The surface this nanobody covers is made of helices and loops, with aromatic and aliphatic side chains lying among a few charged ones. It belongs to a pseudouridine synthase from Cellvibrionaceae, and the sequence may represent only one domain. Every structure and binding outcome here comes from computation, with no measurement behind it.

Target sequence: MTAVLSILSAIETELKSTQLWSEQRPSDEALASSQPFCIDTLTLPQWIQFVLLERLKHMIKLDTPLPAQCGVAPMAEEYFKPTNDGQRLIALLNELDQVLSRQTTR

Starting nanobody: QVQLVESGGGLVQAGGSLRLSCAASGITLRYYNNGWYRQAPGKERELVAGIEAFFGDTYYADSVKGRFTISRDNAKNTVYLQMNSLKPEDTAVYYCAAAGIGRRGIVYWGQGTQVTVSS

Folding the sequences together gives this model.
Amino acid sequence: MTAVLSILSAIETELKSTQLWSEQRPSDEALASSQPFCIDTLTLPQWIQFVLLERLKHMIKLDTPLPAQCGVAPMAEEYFKPTNDGQRLIALLNELDQVLSRQTTR
Amino acid sequence: QVQLVESGGGLVQAGGSLRLSCAASGITLRYYNNGWYRQAPGKERELVAGIEAFFGDTYYADSVKGRFTISRDNAKNTVYLQMNSLKPEDTAVYYCAAAGIGRRGIVYWGQGTQVTVSS
Repeated sequence: MTAVLSILSAIETELKSTQLWSEQRPSDEALASSQPFCIDTLTLPQWIQFVLLERLKHMIKLDTPLPAQCGVAPMAEEYFKPTNDGQRLIALLNELDQVLSRQTTR
Repeated sequence: QVQLVESGGGLVQAGGSLRLSCAASGITLRYYNNGWYRQAPGKERELVAGIEAFFGDTYYADSVKGRFTISRDNAKNTVYLQMNSLKPEDTAVYYCAAAGIGRRGIVYWGQGTQVTVSS
């Protein structure tokens, strides 16, 4: 079942439709920053695009256990609070958080 | 009101160990990147160890790699720094920090706890 993959696709589509998707990849230095995990080098949408989505897709491809406790939606709520936008993206991130928390193995 | 409170510092002989704790109130630590910084007299504050909010990846400065371990207990809303094989150059005030992801991240600092390593 690819419920996680479907949500990741929806997140990608939402980033593109709201003009939060970056066409340029950040530098290798920005992505490999040793300061608390790209804290000063990436925006949250960039972190979602280049870290979260890429890493989760890679983990799925390698059949690696996915994070069981996920809190991306609260991070996005804080990020978008000043502009009062991003509601659809936040809803999708809540769905991701829920699916990861309930992911069952057979 | 956000507070980060460090504890566990003190005087220890070279080769010894200490465990620092940072208890948070007013925020949920797992939604933030967490870090330990240190500042020796006359030196700039430096990042020593960090733990990433979502994936839990850890970072260590080269000078402490293999000797220090950062961890987080989400149930206790607390971040730890286990410091083993301590050296006199580890002597510093150690600060706990929490930061949001993105350009609008907020950094919260603790008050600091003194670690002194005698030879």

Numbering is sequential along each chain and follows no antibody scheme. All substitutions are in the binder. Each variant is made from and compared with the reference, the best design so far, which is initially the starting nanobody.

What happens when CDR2 receives F54L, T58Y and Y59N?

Prediction: The variant ranks worse, and no reliable pose emerges. In the reference, binder F54 rests against target W47, L52, P67, C70 and V72, binder Y59 against target S34 and F37, and binder T58 only grazes F37. Removing both aromatic rings may cost useful packing, but the substitutions cannot be judged separately.

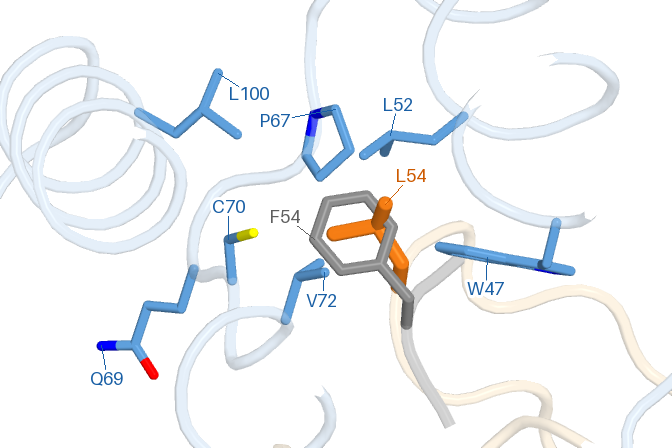
F54L near target W47, L52, P67, C70 and V72, with the old side chain gray, the new one orange and target residues blue. Dashes in these pictures mark polar contacts in a single prediction; the description keeps to bonds found in a majority of the models.

What does I51F do in CDR2?

Prediction: The ranking is essentially unchanged, and the reference stays. Either side chain only brushes target F37, so the ring finds little new to cover. Nearby, binder N33 stops packing against target P36.

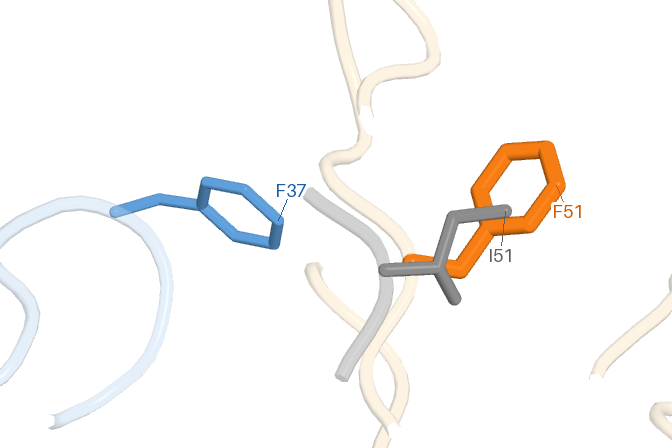
I51F beside target F37.

How does I51T fare with the CDR3 substitutions A99E and G102D?

Prediction: The calculation disfavors this variant and cannot place it confidently. Binder I51 only brushes target F37, but A99 contacts target I39, and G102 skims target I39, L42, T43 and L44. Carboxylates may be poorly suited to these mostly nonpolar surroundings.

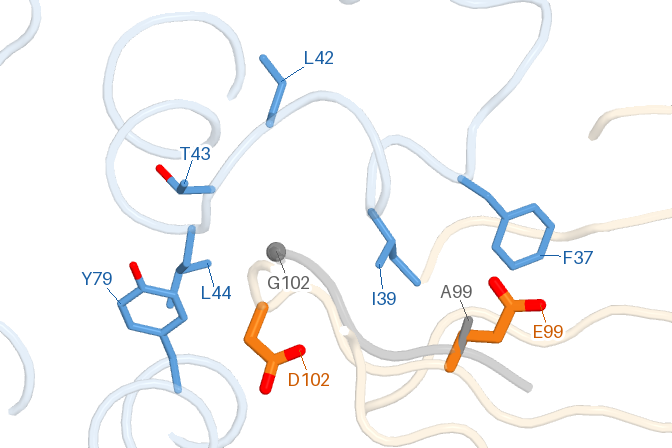
G102D and A99E with target I39, L42, T43 and L44.

What is the effect of N33V in CDR1?

Prediction: The predicted effect is negative, and the pose becomes uncertain. Binder N33 lies against target P36 and F37 and hydrogen-bonds to the P36 backbone. Valine's side chain cannot form that bond, which plausibly helps position the starting design.

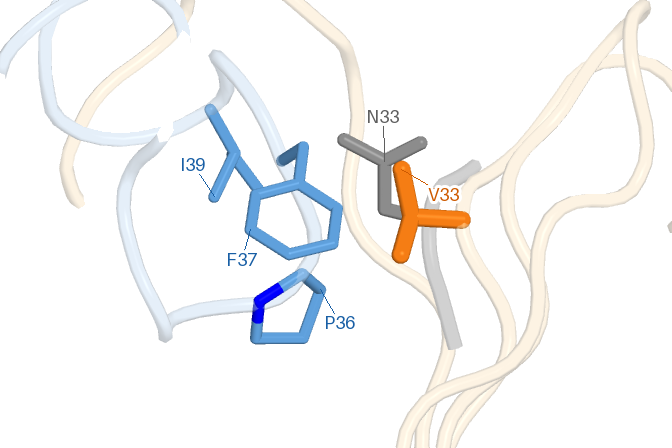
N33V near target P36, F37 and I39.

How do R30M, I51L and G102M perform together?

Prediction: They are inferior by the score, with no dependable pose. The original contacts are all light: binder R30 with target Q69 and C70, I51 with target F37, and G102 with the target loop leading to L44. Methionine might crowd that loop, though the cause is not isolated.

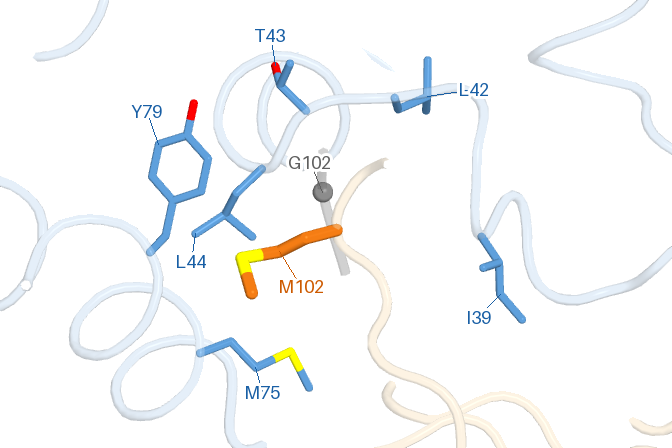
G102M near target I39, L42, T43 and L44.

What follows from F55I, Y59T and G102Q?

Prediction: This variant is expected to be a much weaker binder and has no convincing pose. Binder F55 spans target L52, R55, L56, M59 and P67, a broad patch that isoleucine may cover less well. The Y59 ring also disappears from beside target F37, and position 102 gains bulk near the target loop.

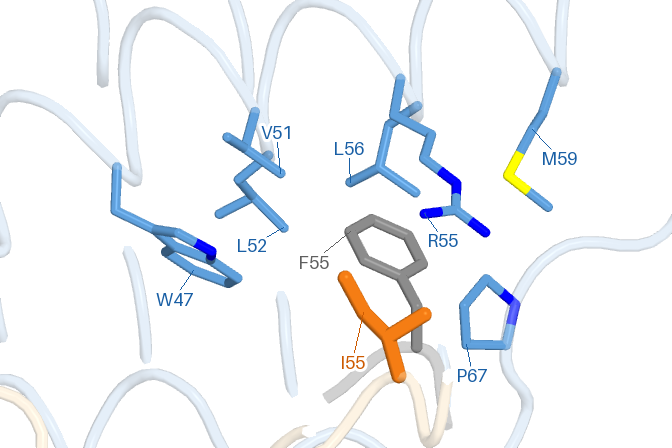
F55I, with the variant laid onto the earlier design's pose, near target L52, R55, L56, M59 and P67.

How does the combination N33R, D57M and G102V compare?

Prediction: It ranks far worse, and its placement is unresolved. It replaces the binder residue that hydrogen-bonds to target P36 and removes the charge that pairs binder D57 with target R55. Either change could matter, as could a branched side chain at 102.

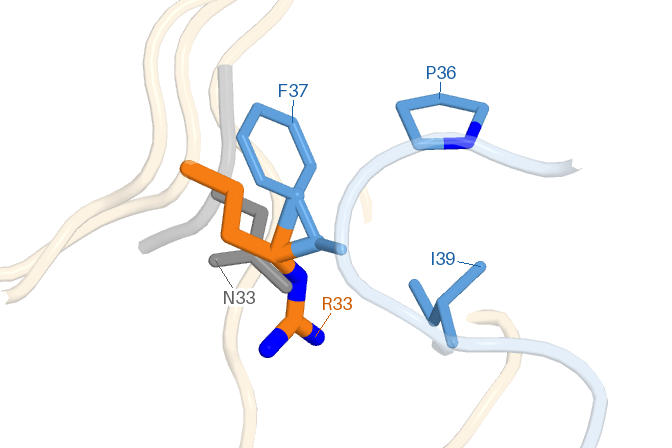
N33R near target P36, F37 and I39.

What does G102D do by itself?

Prediction: The calculation disfavors it and finds no trustworthy pose. Glycine lets the binder backbone pass close to target I39, L42, T43 and L44. Aspartate adds bulk and charge and restricts the backbone. Since methionine, glutamine and valine also appear here only in lower-ranked variants, a need for glycine's small size or flexibility is a reasonable inference.

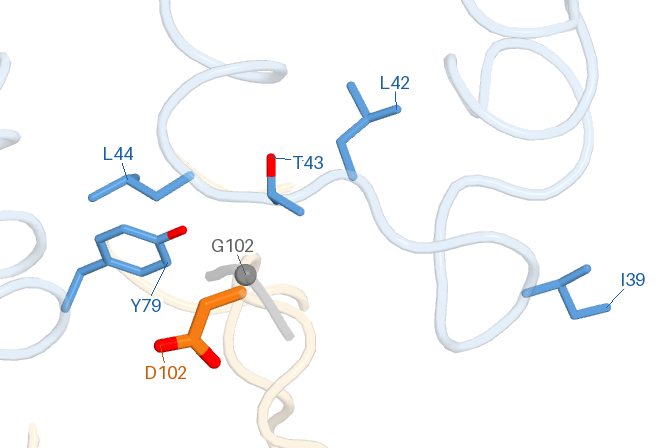
G102D near target I39, L42, T43 and L44.

What happens with I51Y?

Prediction: The variant is superior by the score and becomes the reference. Tyrosine, like isoleucine, hardly reaches target F37. The gains appear in CDR3: binder R103 meets target T41 and forms a backbone-to-backbone hydrogen bond with target L42, while binder R104 settles against target Y79. The effect seems indirect, and local contacts do not explain why tyrosine differs from phenylalanine.

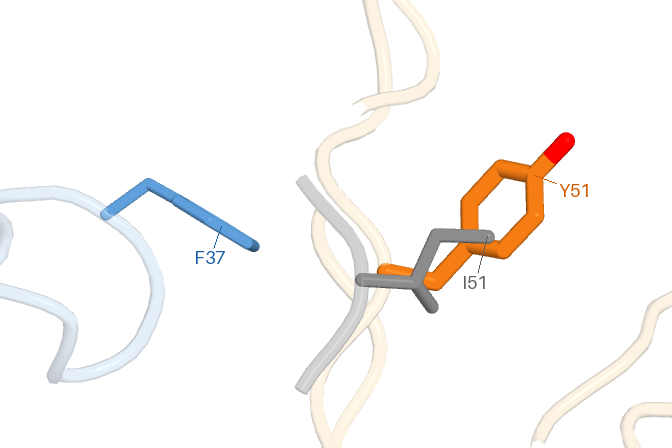
I51Y beside target F37.

With Y51 in place, what do A99H, I101V and R104P do to CDR3?

Prediction: Their predicted effect is positive, and all three carry forward. Binder H99 packs against target I39, which alanine only grazes in the preceding reference. V101 keeps target W47 and M75 but lets go of L44. P104 trades arginine's hydrogen bond and packing with target Y79 for contact with target D40 and L42.

The backbone pairing shifts too. Binder R103 releases target T41 and L42, while binder G102 hydrogen-bonds to the target L44 backbone and the binder G105 backbone to target D40. Binder F54 also loses contact with target L100. Proline may stiffen CDR3 in a suitable shape, but the credit belongs to the set.

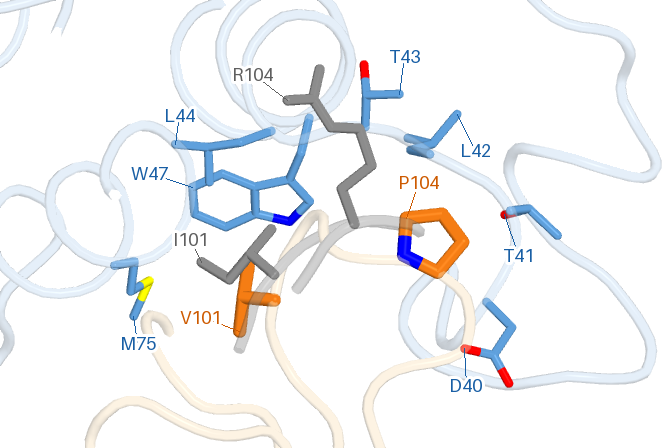
I101V and R104P with target D40, L42, L44, W47 and M75.

How does this reference respond to Y31M, Y51L and F54V?

Prediction: The variant ranks worse. Binder Y31 lies on target G71 and P74, whereas methionine contacts Q69 and G71. V54 retains only target W47 and P67 from phenylalanine's patch, and L51 remains marginal to target F37.

Binder G102 loses its bond to target L44, and P104 moves from target D40 and L42 to Y79. Binder Y32 gains target M75 and R103 regains its bond to target L42, apparently without making up the difference.

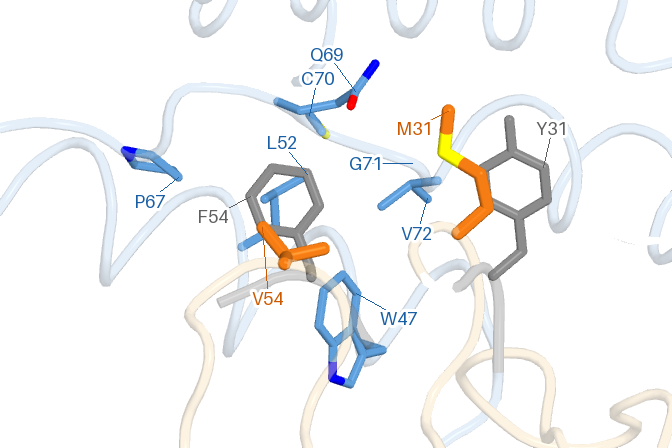
F54V and Y31M with target W47, P67, Q69 and G71.

What about Y31M, Y32E and F54V?

Prediction: This set is strongly disfavored by the calculation. Binder M31 keeps only target P74, V54 keeps only target W47, and position 32 has no steady contact before or after. The binder G105 bond to target D40 also goes. Thinner packing at both 31 and 54 may loosen the interface.

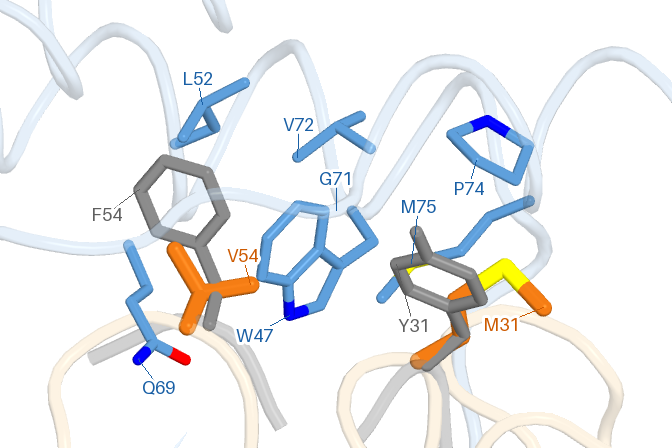
F54V and Y31M with target W47, G71, V72 and P74.

What is the effect of D57N in CDR2?

Prediction: A much weaker binder is expected. The salt bridge from binder D57 to target R55 gives way to glancing contacts with target F37 and R55. Binder E52 pairs with R55 instead, yet the ranking still falls. Because asparagine nearly matches aspartate in size, the negative charge at this position is probably what matters.

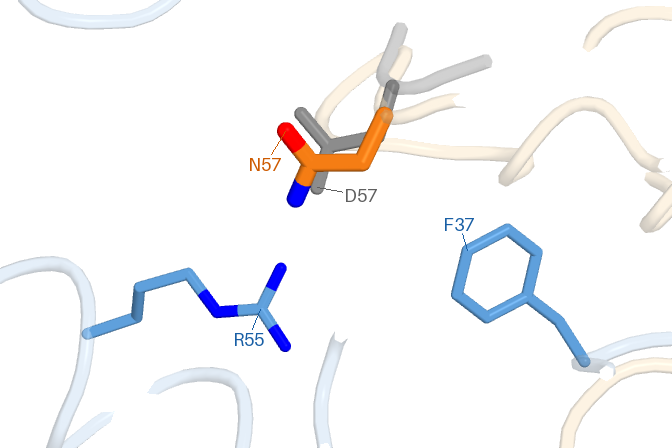
D57N with target F37 and R55.

How do R30L, Y51I and P104K fare?

Prediction: They are far inferior by the score. Binder positions 30 and 51 touch the target only lightly either way. K104 merely skims target D40, despite their opposite charges, and loses proline's packing on D40 and L42. The backbone bonds from binder G102 and G105 vanish, and binder F55 exchanges target M59 for W47. This fits a shaping role for proline, without isolating it.

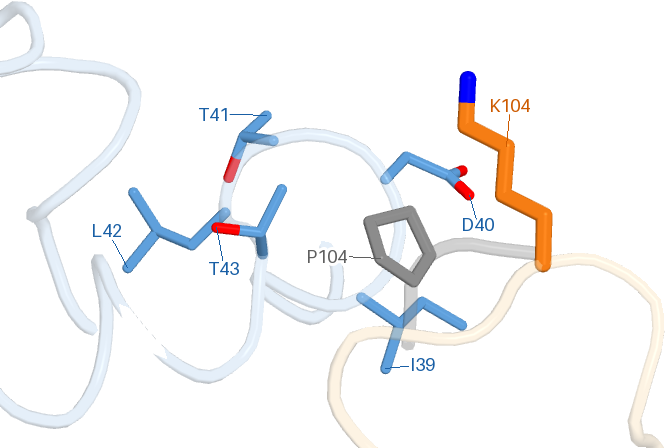
P104K near target D40, T41, L42 and T43.

What comes of Y31R, Y59H and G100A?

Prediction: The predicted effect is strongly negative. Binder R31 keeps target P74 but loses G71, and H59 keeps target F37 but loses P36. A100 lacks glycine's light touch on target I39, and binder G105 no longer bonds to target D40. The tyrosines may cover their patches better than these more polar replacements.

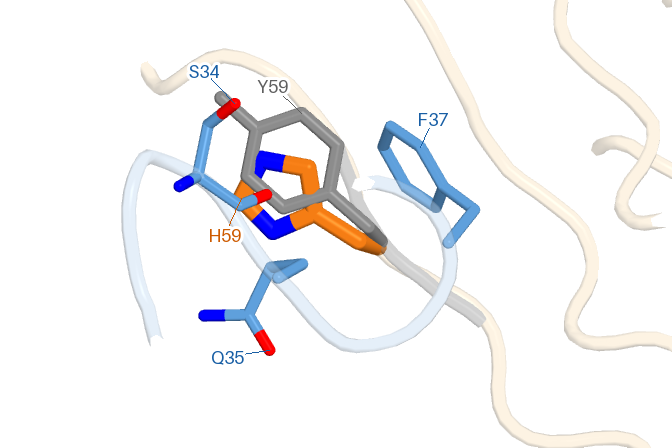
Y59H, with the old binder laid onto the new pose, near target S34, Q35 and F37.

How does the combination Y32E, Y51L and F54V compare?

Prediction: The calculation favors it, and it becomes the reference. Binder E32, like tyrosine, makes no steady contact, and L51 still only brushes target F37. V54 keeps target W47 and C70, gives up L52, P67 and V72, and gains M75.

These contacts do not readily explain the improvement. Both lower-ranked F54V variants carry Y31M, which suggests that retaining binder Y31 matters, although each also differs from this one at another position.

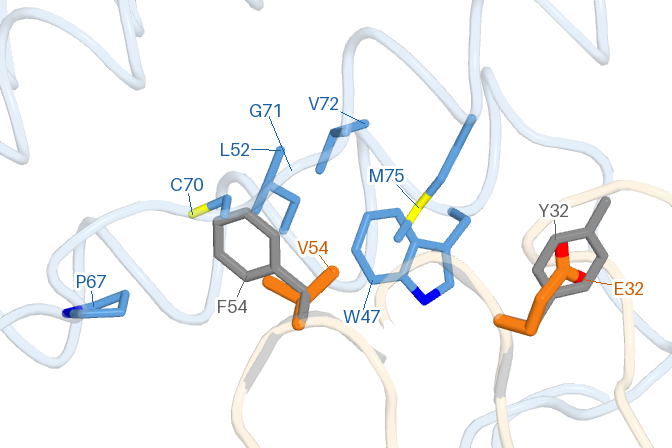
F54V and Y32E with target W47, L52, C70, V72 and M75.

What happens with E52L, Y59A and G105L?

Prediction: The variant ranks far worse and lacks a credible pose. In the reference, binder E52 and Y59 both contact target F37, Y59 also covers target P36, and the G105 backbone bonds to target D40. Alanine removes the ring and leucine may distort CDR3, but their separate effects are unknown.

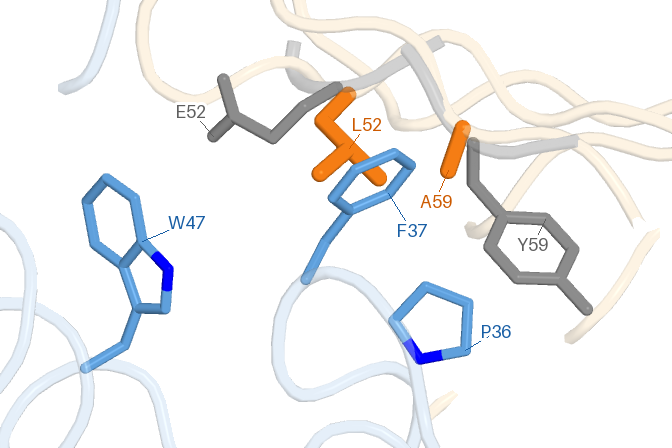
Y59A and E52L, with the variant laid onto the earlier design's pose, near target P36, F37 and W47.

The best design overall carries Y32E, I51L, F54V, A99H, I101V and R104P relative to the start. It ranks far better than the starting nanobody, and its predicted interface is confident.

Final nanobody: QVQLVESGGGLVQAGGSLRLSCAASGITLRYENNGWYRQAPGKERELVAGLEAVFGDTYYADSVKGRFTISRDNAKNTVYLQMNSLKPEDTAVYYCAAHGVGRPGIVYWGQGTQVTVSS

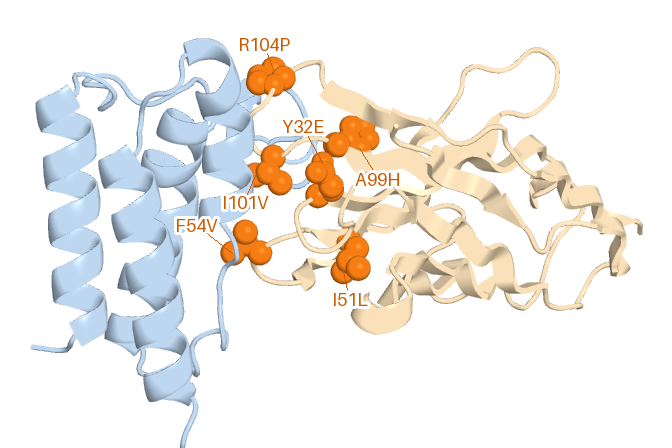
The final complex, with the target pale blue, the binder pale orange and side chains that differ from the start as orange spheres.

The predictions favor nonpolar coverage held in place by specific polar contacts. Binder Y31 supplies a ring over target G71, P74 and M75, and F55 another over target L52, R55, L56 and M59. Compact hydrophobic side chains at binder 54 and 101 can serve target W47 and M75. Binder N33, E52 and Y59 gather around target F37, while Y59 and framework L47 cover target P36. The clearest charge preference is for aspartate at binder 57, opposite target R55.

In CDR3, the favored arrangement has H99 on target I39, R103 on target E78 and Y79, and P104 on target D40, L42 and T43, with glycines at 102 and 105 bonding through their backbones to target L44 and D40. Single substitutions argue against neutralizing binder D57, putting valine at 33 or putting aspartate at 102. Combined substitutions suggest, less firmly, avoiding other side chains at 102 and the loss of P104 or of the rings at 31, 55 and 59.